# Minibinder variants against a DUF3467 domain-containing protein from Acidimicrobiia

The binder covered a strand edge, a neighbouring hydrophobic helix face and nearby loops on its target, a DUF3467 domain-containing protein from Acidimicrobiia. Its third strand paired with that edge, and its first helix lay against the hydrophobic face. All structures and outcomes here came from computation rather than measurement.

Target sequence: MASDDIVMDVTFSESVPMGGTYANGALVWNTPHEFTVDFTSHRSPTHDGDAHDVLVVARMKIPTSAMFRIVQAMSANIDRYEQQHGRITPGPPKEET

Starting binder: MTREEREEQEALMLGVYYAIKLLIEAEEPELRIIPYKNLYTVIYADPGLGVMVMVEKTEEEARKMGEIQKRFIEELRRAMQ

Here is the predicted structure of the unmutated complex.
């Protein structure tokens, strides 16, 4: 029965810029029931030496159960990257004297 | 979208994925630097508050950003109390 199949339509909210919104950072925190993800934009620290401005460019509030599914989707994309380029291993904290 | 911008978005998404794992699993604040292609994703995770993720172009910039992230998160924690 073709009518029993679920068809997912994707449309865009009027507020979504079609060119996307640049972000090179994120702030993430949660309560037991909800995650907040603030995507941010900042400048590299190497050449300025000044206080660093961090601009929140998008805020997403995501139920905990949905966040789990979103993380799984991210993991799948990382798996494809690792298949091409080798396993990603977070480095240990650098030791200071 | 340029190749550089796409790679920065990929590095950011990788960083967010690992940051959420660290937020859930870490017992103490942790700083992680994760290479991705020619980029470095800097993650500071504070189990009591949250995580901060930023993408840098060199390891030196990533290390400097890690120290900034620590100070920023500590200031944010005070402001929220």
């Amino acid at each position: 029965m073709a009518s029993d199949d679920i068809v997912m339509d994707v449309t865009f909210s009027e507020s979504v810029p079609m060119g996307g919104t640049y972000a090179n950072g994120a702030l993430v925190w949660n309560t037991p029931h909800e995650f907040t993800v603030d995507f941010t934009s900042h400048r590299s620290p190497t050449h300025d030496g000044d206080a660093h401005d961090v601009l929140v460019v998008a805020r997403m509030k995501i139920p905990t159960s949905a966040m789990f599914r979103i993380v799984q989707a991210m993991s799948a994309n990382i798996d494809r990257y690792e298949q091409q380029h080798g396993r990603i291993t977070p480095g240990p904290p650098k030791e200071e004297t | 979208m340029t190749r550089e911008e796409r790679e920065e978005q990929e590095a950011l998404m990788l960083g967010v994925y690992y940051a959420i794992k660290l937020l859930i699993e870490a017992e103490e604040p942790e700083l992680r630097i994760i290479p991705y292609k020619n980029l470095y994703t800097v993650i500071y995770a504070d189990p009591g508050l949250g995580v901060m993720v930023m993408v840098e172009k060199t390891e030196e910039e990533a290390r400097k950003m890690g120290e900034i992230q620590k100070r920023f998160i500590e200031e944010l924690r005070r402001a929220m109390q």

Each variant carried binder mutations and was compared with the parent sequence, the best design up to that point.

1. With Glu8Arg and Tyr17Leu, the binder was predicted to bind less tightly. In the first helix, Glu8 had hydrogen-bonded to target Tyr22, and Tyr17 had covered target Val71, Met74, Ser75 and Ile78. Leucine may have underfilled that patch, but no reliable pose emerged, and the charge reversal could also have mattered.

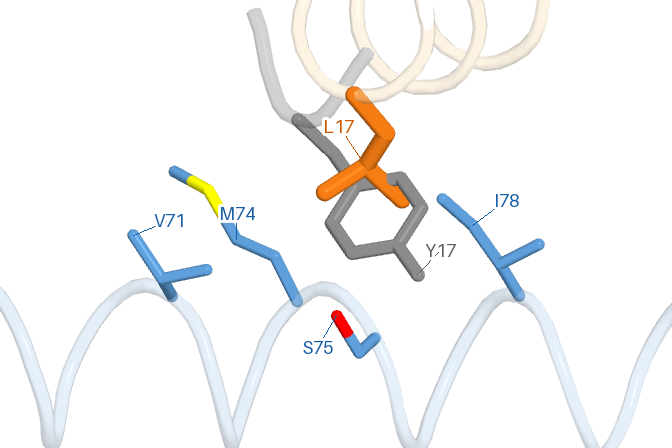
Tyr17Leu beside target Val71, Met74, Ser75 and Ile78, with the old side chain gray, the new one orange and target residues blue. In every panel, a dashed line is a polar contact in that particular model; some don't hold up in repeat predictions, and the text doesn't count them.

2. Were Glu8Ala and Gln9Ala adopted, the target would be held more weakly, according to the prediction. Alanine side chains could replace neither the hydrogen bond from Glu8 to target Tyr22 nor that from Gln9 to the backbone of target Ala23. The binder's placement was uncertain.

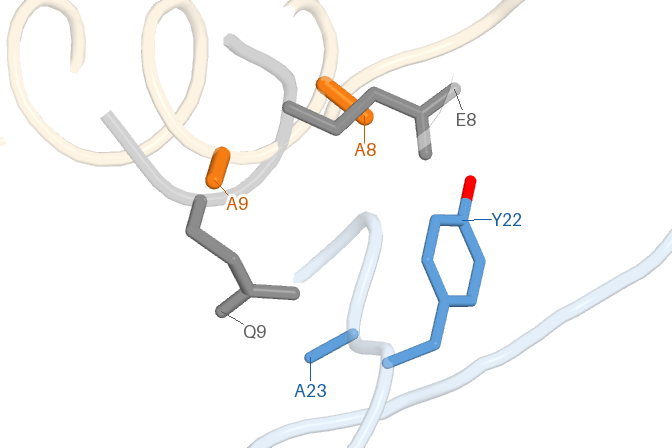
Glu8Ala and Gln9Ala beside target Tyr22 and Ala23.

3. Put simply, Glu8Val and Gln9Leu made the modelled binder stick less tightly. These larger nonpolar side chains also lacked groups for bonding to target Tyr22 and Ala23, and no dependable complex showed whether they packed there instead.

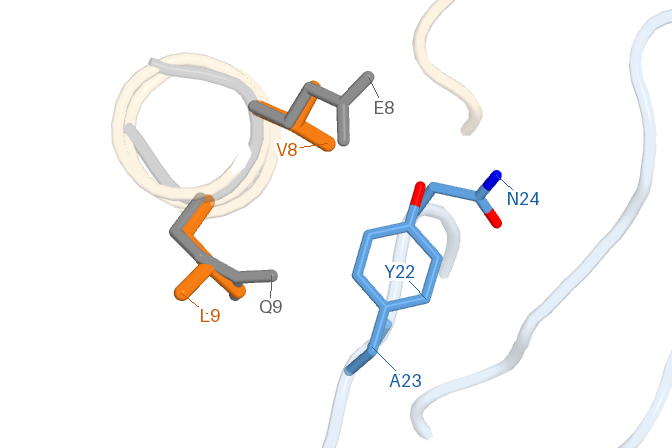
Glu8Val and Gln9Leu laid onto the parent's pose, with target Tyr22, Ala23 and Asn24.

4. With Gln9His, Ile33Ser and Lys37Leu, predicted binding weakened. Gln9 had bonded to target Ala23, Ile33 had grazed target Gly91, and Lys37 had met target Tyr81 through packing and a backbone hydrogen bond. The new pose was unresolved, and no single mutation could be blamed.

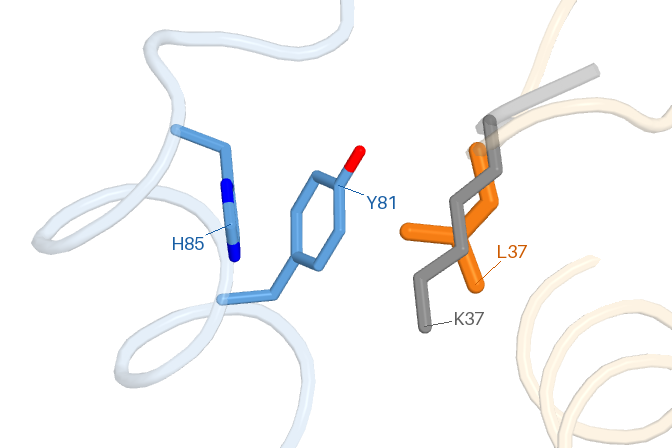
Lys37Leu beside target Tyr81 and His85.

5. Adopting Glu8His, Arg32Tyr and Met52Phe was expected to loosen the hold on the target. The original residues had contacted target Tyr22, Pro90 and Leu27, respectively. Rigid rings may have fitted less easily than flexible chains, though there was no trustworthy pose to check.

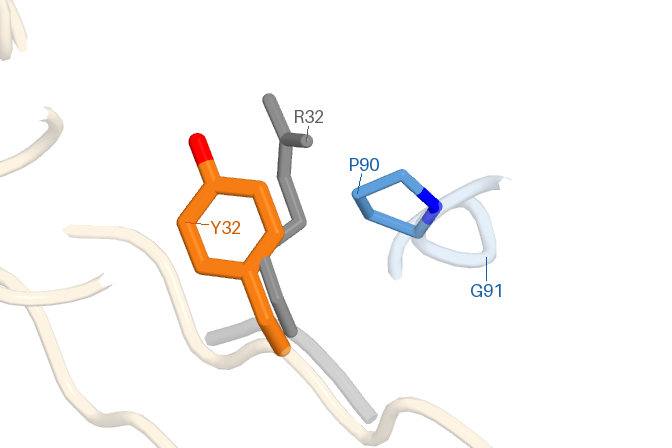
Arg32Tyr laid onto the parent's pose, with target Pro90 and Gly91.

6. In short, Arg63Asp made the binder stick far more tightly in the prediction. Arg63, in the second helix, had sat near the likewise positive target Lys94. Aspartate only brushed that lysine, suggesting relief of repulsion. Binder Leu23 gained packing against target Val28 and Trp29, and binder Met13 against target Met74, although some other contacts lapsed. This variant became the parent sequence.

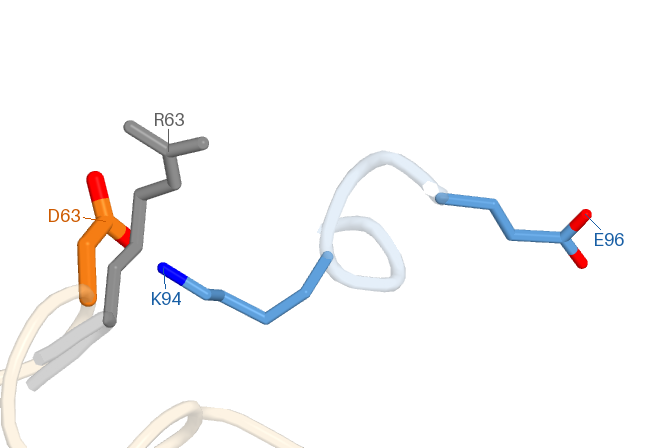
Arg63Asp beside target Lys94 and Glu96.

7. With Met54Gln, the binder was predicted to bind far less tightly. Met54, in the pairing strand, had rested against target His42, and the variant could not be placed reliably. Glutamine is similar in length but polar, so this site probably favored a nonpolar side chain.

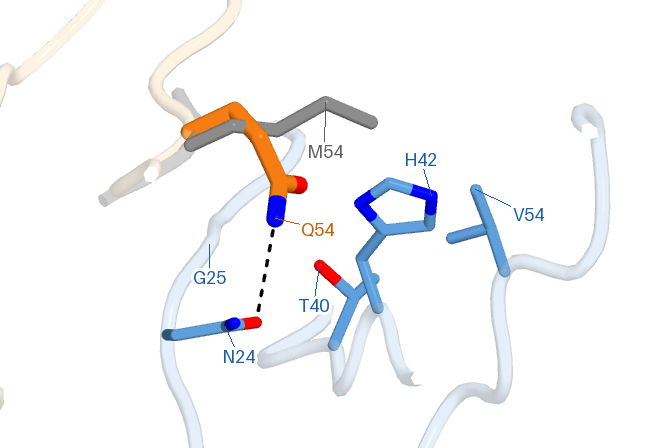
Met54Gln among target Asn24, Gly25, Thr40, His42 and Val54.

8. Adopting Ile20Val and Gly50Ala was expected to tighten the hold on the target. The smaller Val20 kept its contacts with target Phe35, Met67 and Val71 and added Phe68, while Ala50 lightly touched target Leu27, Val28 and Trp29. Binder Ala19 now met target Val28, perhaps because the first helix seated more closely. Neither mutation was tested alone, and both were carried forward.

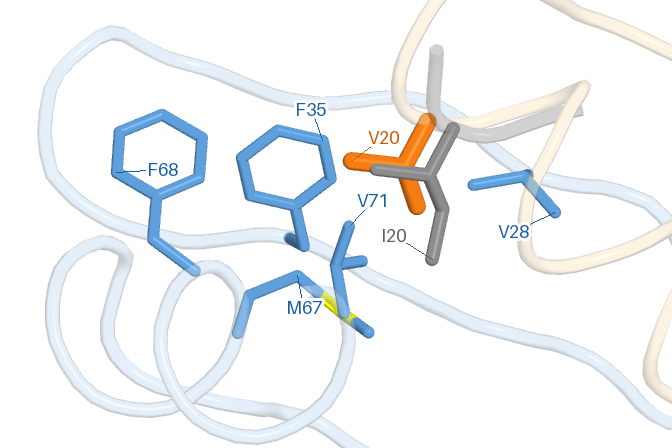
Ile20Val among target Val28, Phe35, Met67, Phe68 and Val71.

9. Put simply, Met13Arg, Glu61Asp and Ile68Asn made the modelled binder stick far less tightly. Met13 had lain against target Phe39 and Met74, Glu61 against target Pro45, and Ile68 against target His52. Burying arginine's charge was a plausible cost, but it was not isolated and the pose was uncertain.

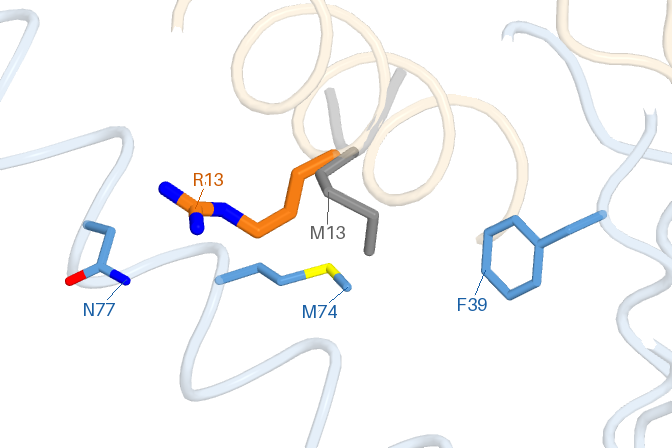
Met13Arg laid onto the parent's pose, with target Phe39, Met74 and Asn77.

10. With Val55Phe, predicted binding fell sharply. Val55 had paired backbone to backbone with target Asn24, and no convincing complex remained. Phenylalanine has the same backbone groups, so its bulk presumably disturbed the pairing.

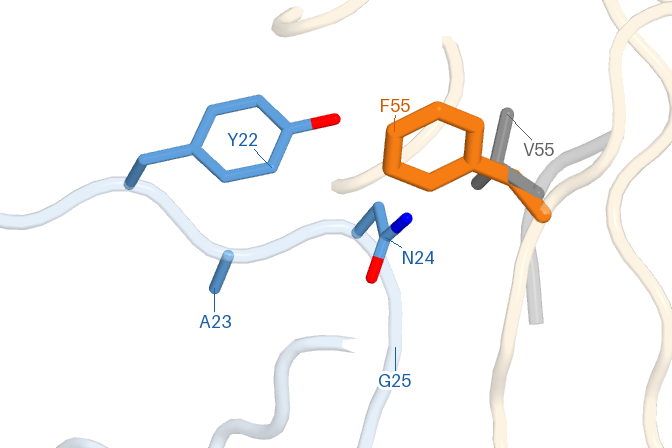
Val55Phe laid onto the parent's pose, with target Tyr22, Ala23, Asn24 and Gly25.

11. Were Tyr18Phe, Glu56Trp and Glu60His adopted, the predicted hold would be about equally tight. Trp56 traded hydrogen bonds to target His42 and Ser44 for packing against target His42 and Pro45. New bonds from the binder's Val55 backbone to target His42 and from binder Glu61 to target Ser44 may have compensated. Phe18 and His60 made no lasting contact, and the parent sequence was kept.

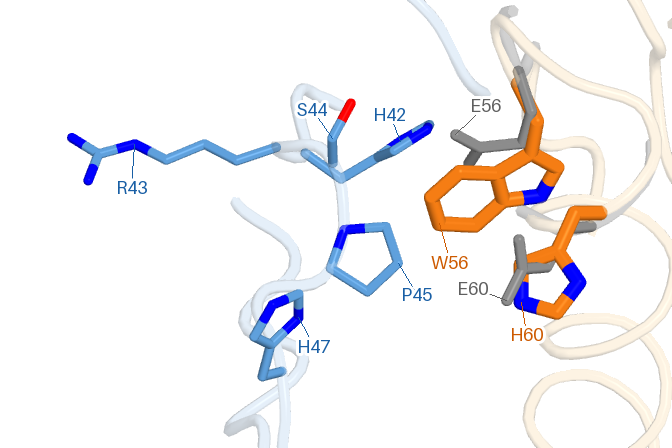
Glu56Trp and Glu60His with target His42, Arg43, Ser44, Pro45 and His47.

12. In short, Leu49Val and Asp63Arg left the modelled binder sticking much as before. Either residue at position 49 only skimmed target Trp29, and neither at 63 steadily touched the target. The earlier penalty for arginine therefore seemed to depend on context. The parent sequence stood.

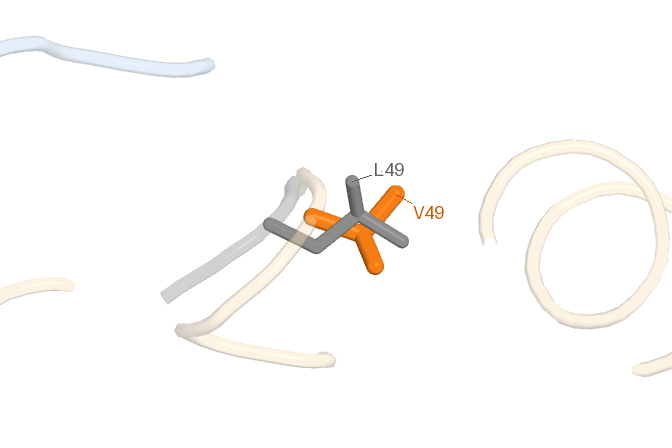
Leu49Val, with no target residue close enough to be drawn.

13. With Glu30Phe, Leu49Tyr and Lys70Tyr, the binder was predicted to bind far less tightly. Positions 30 and 70 lacked persistent target contacts before and after, and position 49 still only grazed target Trp29. Some packing was even gained elsewhere, so the contacts did not explain the drop.

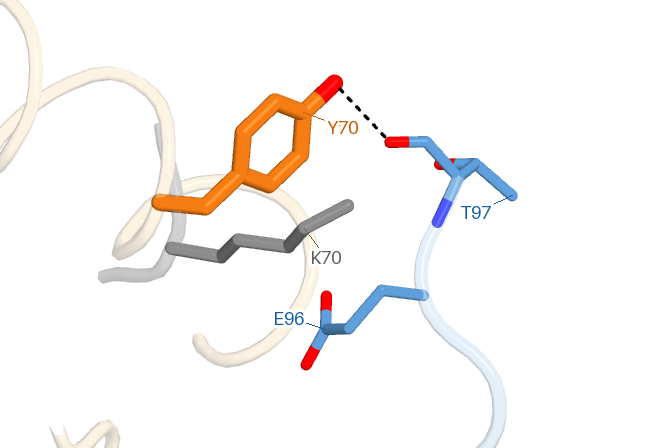
Lys70Tyr with target Glu96 and Thr97.

14. Adopting Tyr36Phe, Glu61Ser and Asp63Arg was expected to strengthen the hold on the target. Phe36, in the first strand, stayed against target Tyr81 and Ile88 without the hydroxyl. Ser61 stayed against target Pro45, and position 63 remained unengaged. Binder Glu56 and Met65 gained packing against target Ser44 and His42, respectively, possibly because the smaller serine let that loop settle closer. Credit could not be divided, and all three mutations entered the parent sequence.

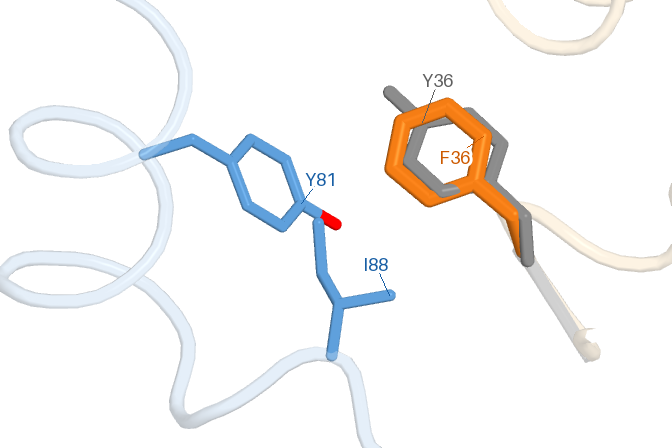
Tyr36Phe beside target Tyr81 and Ile88.

15. Put simply, Glu8Asp, Leu12Ala and Met52Arg made the modelled binder stick far less tightly. Glu8 had bonded to target Tyr22, Leu12 had covered target Ala23, Asn24, Gly25 and Phe39, and Met52 had touched target Leu27. Lost bulk or a charge beside leucine could have been responsible, but no reliable pose was available.

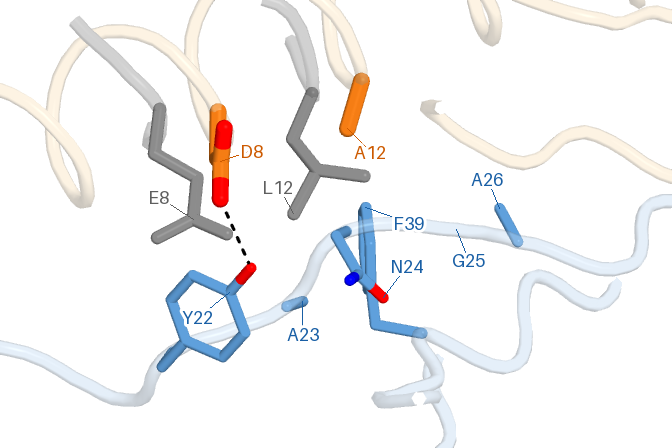
Leu12Ala and Glu8Asp with target Tyr22, Ala23, Asn24, Gly25, Ala26 and Phe39.

16. With Glu8Asn, the binder was predicted to bind about as tightly. Asparagine gave up target Tyr22 but bonded to the backbone of target Ala23 and leaned on target Asn24, suggesting that a negative charge was unnecessary here. The parent sequence was retained.

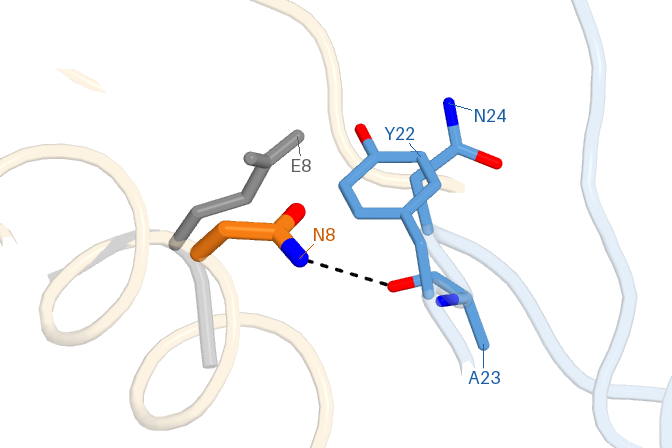
Glu8Asn beside target Tyr22, Ala23 and Asn24.

17. Were Val55His and Ile68Tyr adopted, the predicted hold would be far weaker. His55 touched target Asn24 but lost the backbone hydrogen bond, while Tyr68 left target His52 for Ala51 and Val54. Binder Ser61 and Lys64 also lost contact with target Pro45. As with Val55Phe, a ring may have disrupted strand pairing, though Tyr68 could have contributed.

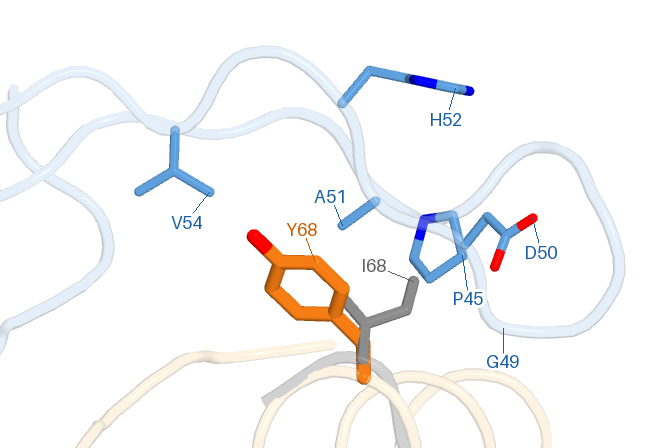
Ile68Tyr with target Pro45, Ala51, His52 and Val54.

18. In short, Val20Lys and Lys64Leu made the modelled binder stick far less tightly. Val20 had nestled among target Phe35, Met67 and Val71, and Lys64 had lain along target Pro45. A charge in that hydrophobic pocket seemed the likelier cause, although the mutations came together and the pose was unresolved.

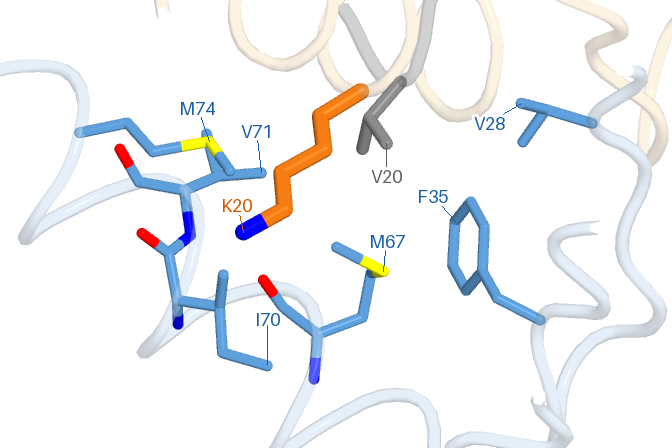
Val20Lys laid onto the parent's pose, with target Val28, Phe35, Met67 and Val71.

19. With Ile68Val, predicted binding was about unchanged. The shorter side chain still reached target His52, which apparently sufficed, although binder Leu12 lost packing against target Asn24 and binder Met65 against target His42. The mutation was not carried forward.

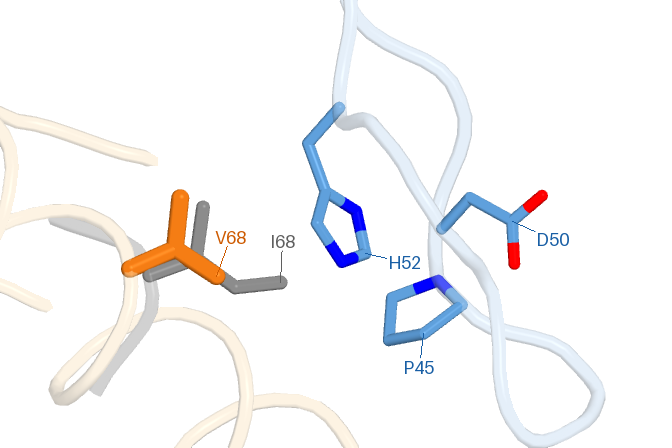
Ile68Val beside target Pro45, Asp50 and His52.

The best design was variant 14, which had a confidently modelled interface and was predicted to bind far more tightly than the start. It carried Ile20Val, Tyr36Phe, Gly50Ala and Glu61Ser, with position 63 back at arginine.

Final binder: MTREEREEQEALMLGVYYAVKLLIEAEEPELRIIPFKNLYTVIYADPGLAVMVMVEKTEESARKMGEIQKRFIEELRRAMQ

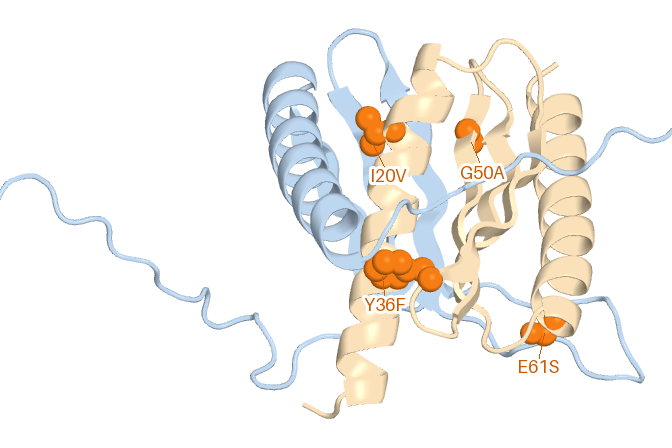
The final complex, with the target pale blue, the binder pale orange and side chains that differ from the start as orange spheres.

Overall, the predictions favored a binder strand whose Val51, Val53 and Val55 paired with the backbone of target Val28, Ala26 and Asn24, with compact valine at 55 and nonpolar methionine at 54. Binder Leu12, Met13, Leu14, Tyr17, Val20, Leu23 and Ile24 supplied the hydrophobic helix face, and an aromatic ring at 36 met target Tyr81 and Ile88. Binder Ser61, Lys64 and Met65 covered target Pro45.

The predictions allowed glutamate or asparagine at binder position 8 and isoleucine or valine at 68, while the preferred charge at 63 depended on context. They disfavored glutamine at 54 and rings at 55. On the weaker evidence of combined mutations, they also disfavored positive charge at 13, 20 or 52, smaller side chains at 12 or 17, and making both 8 and 9 nonpolar.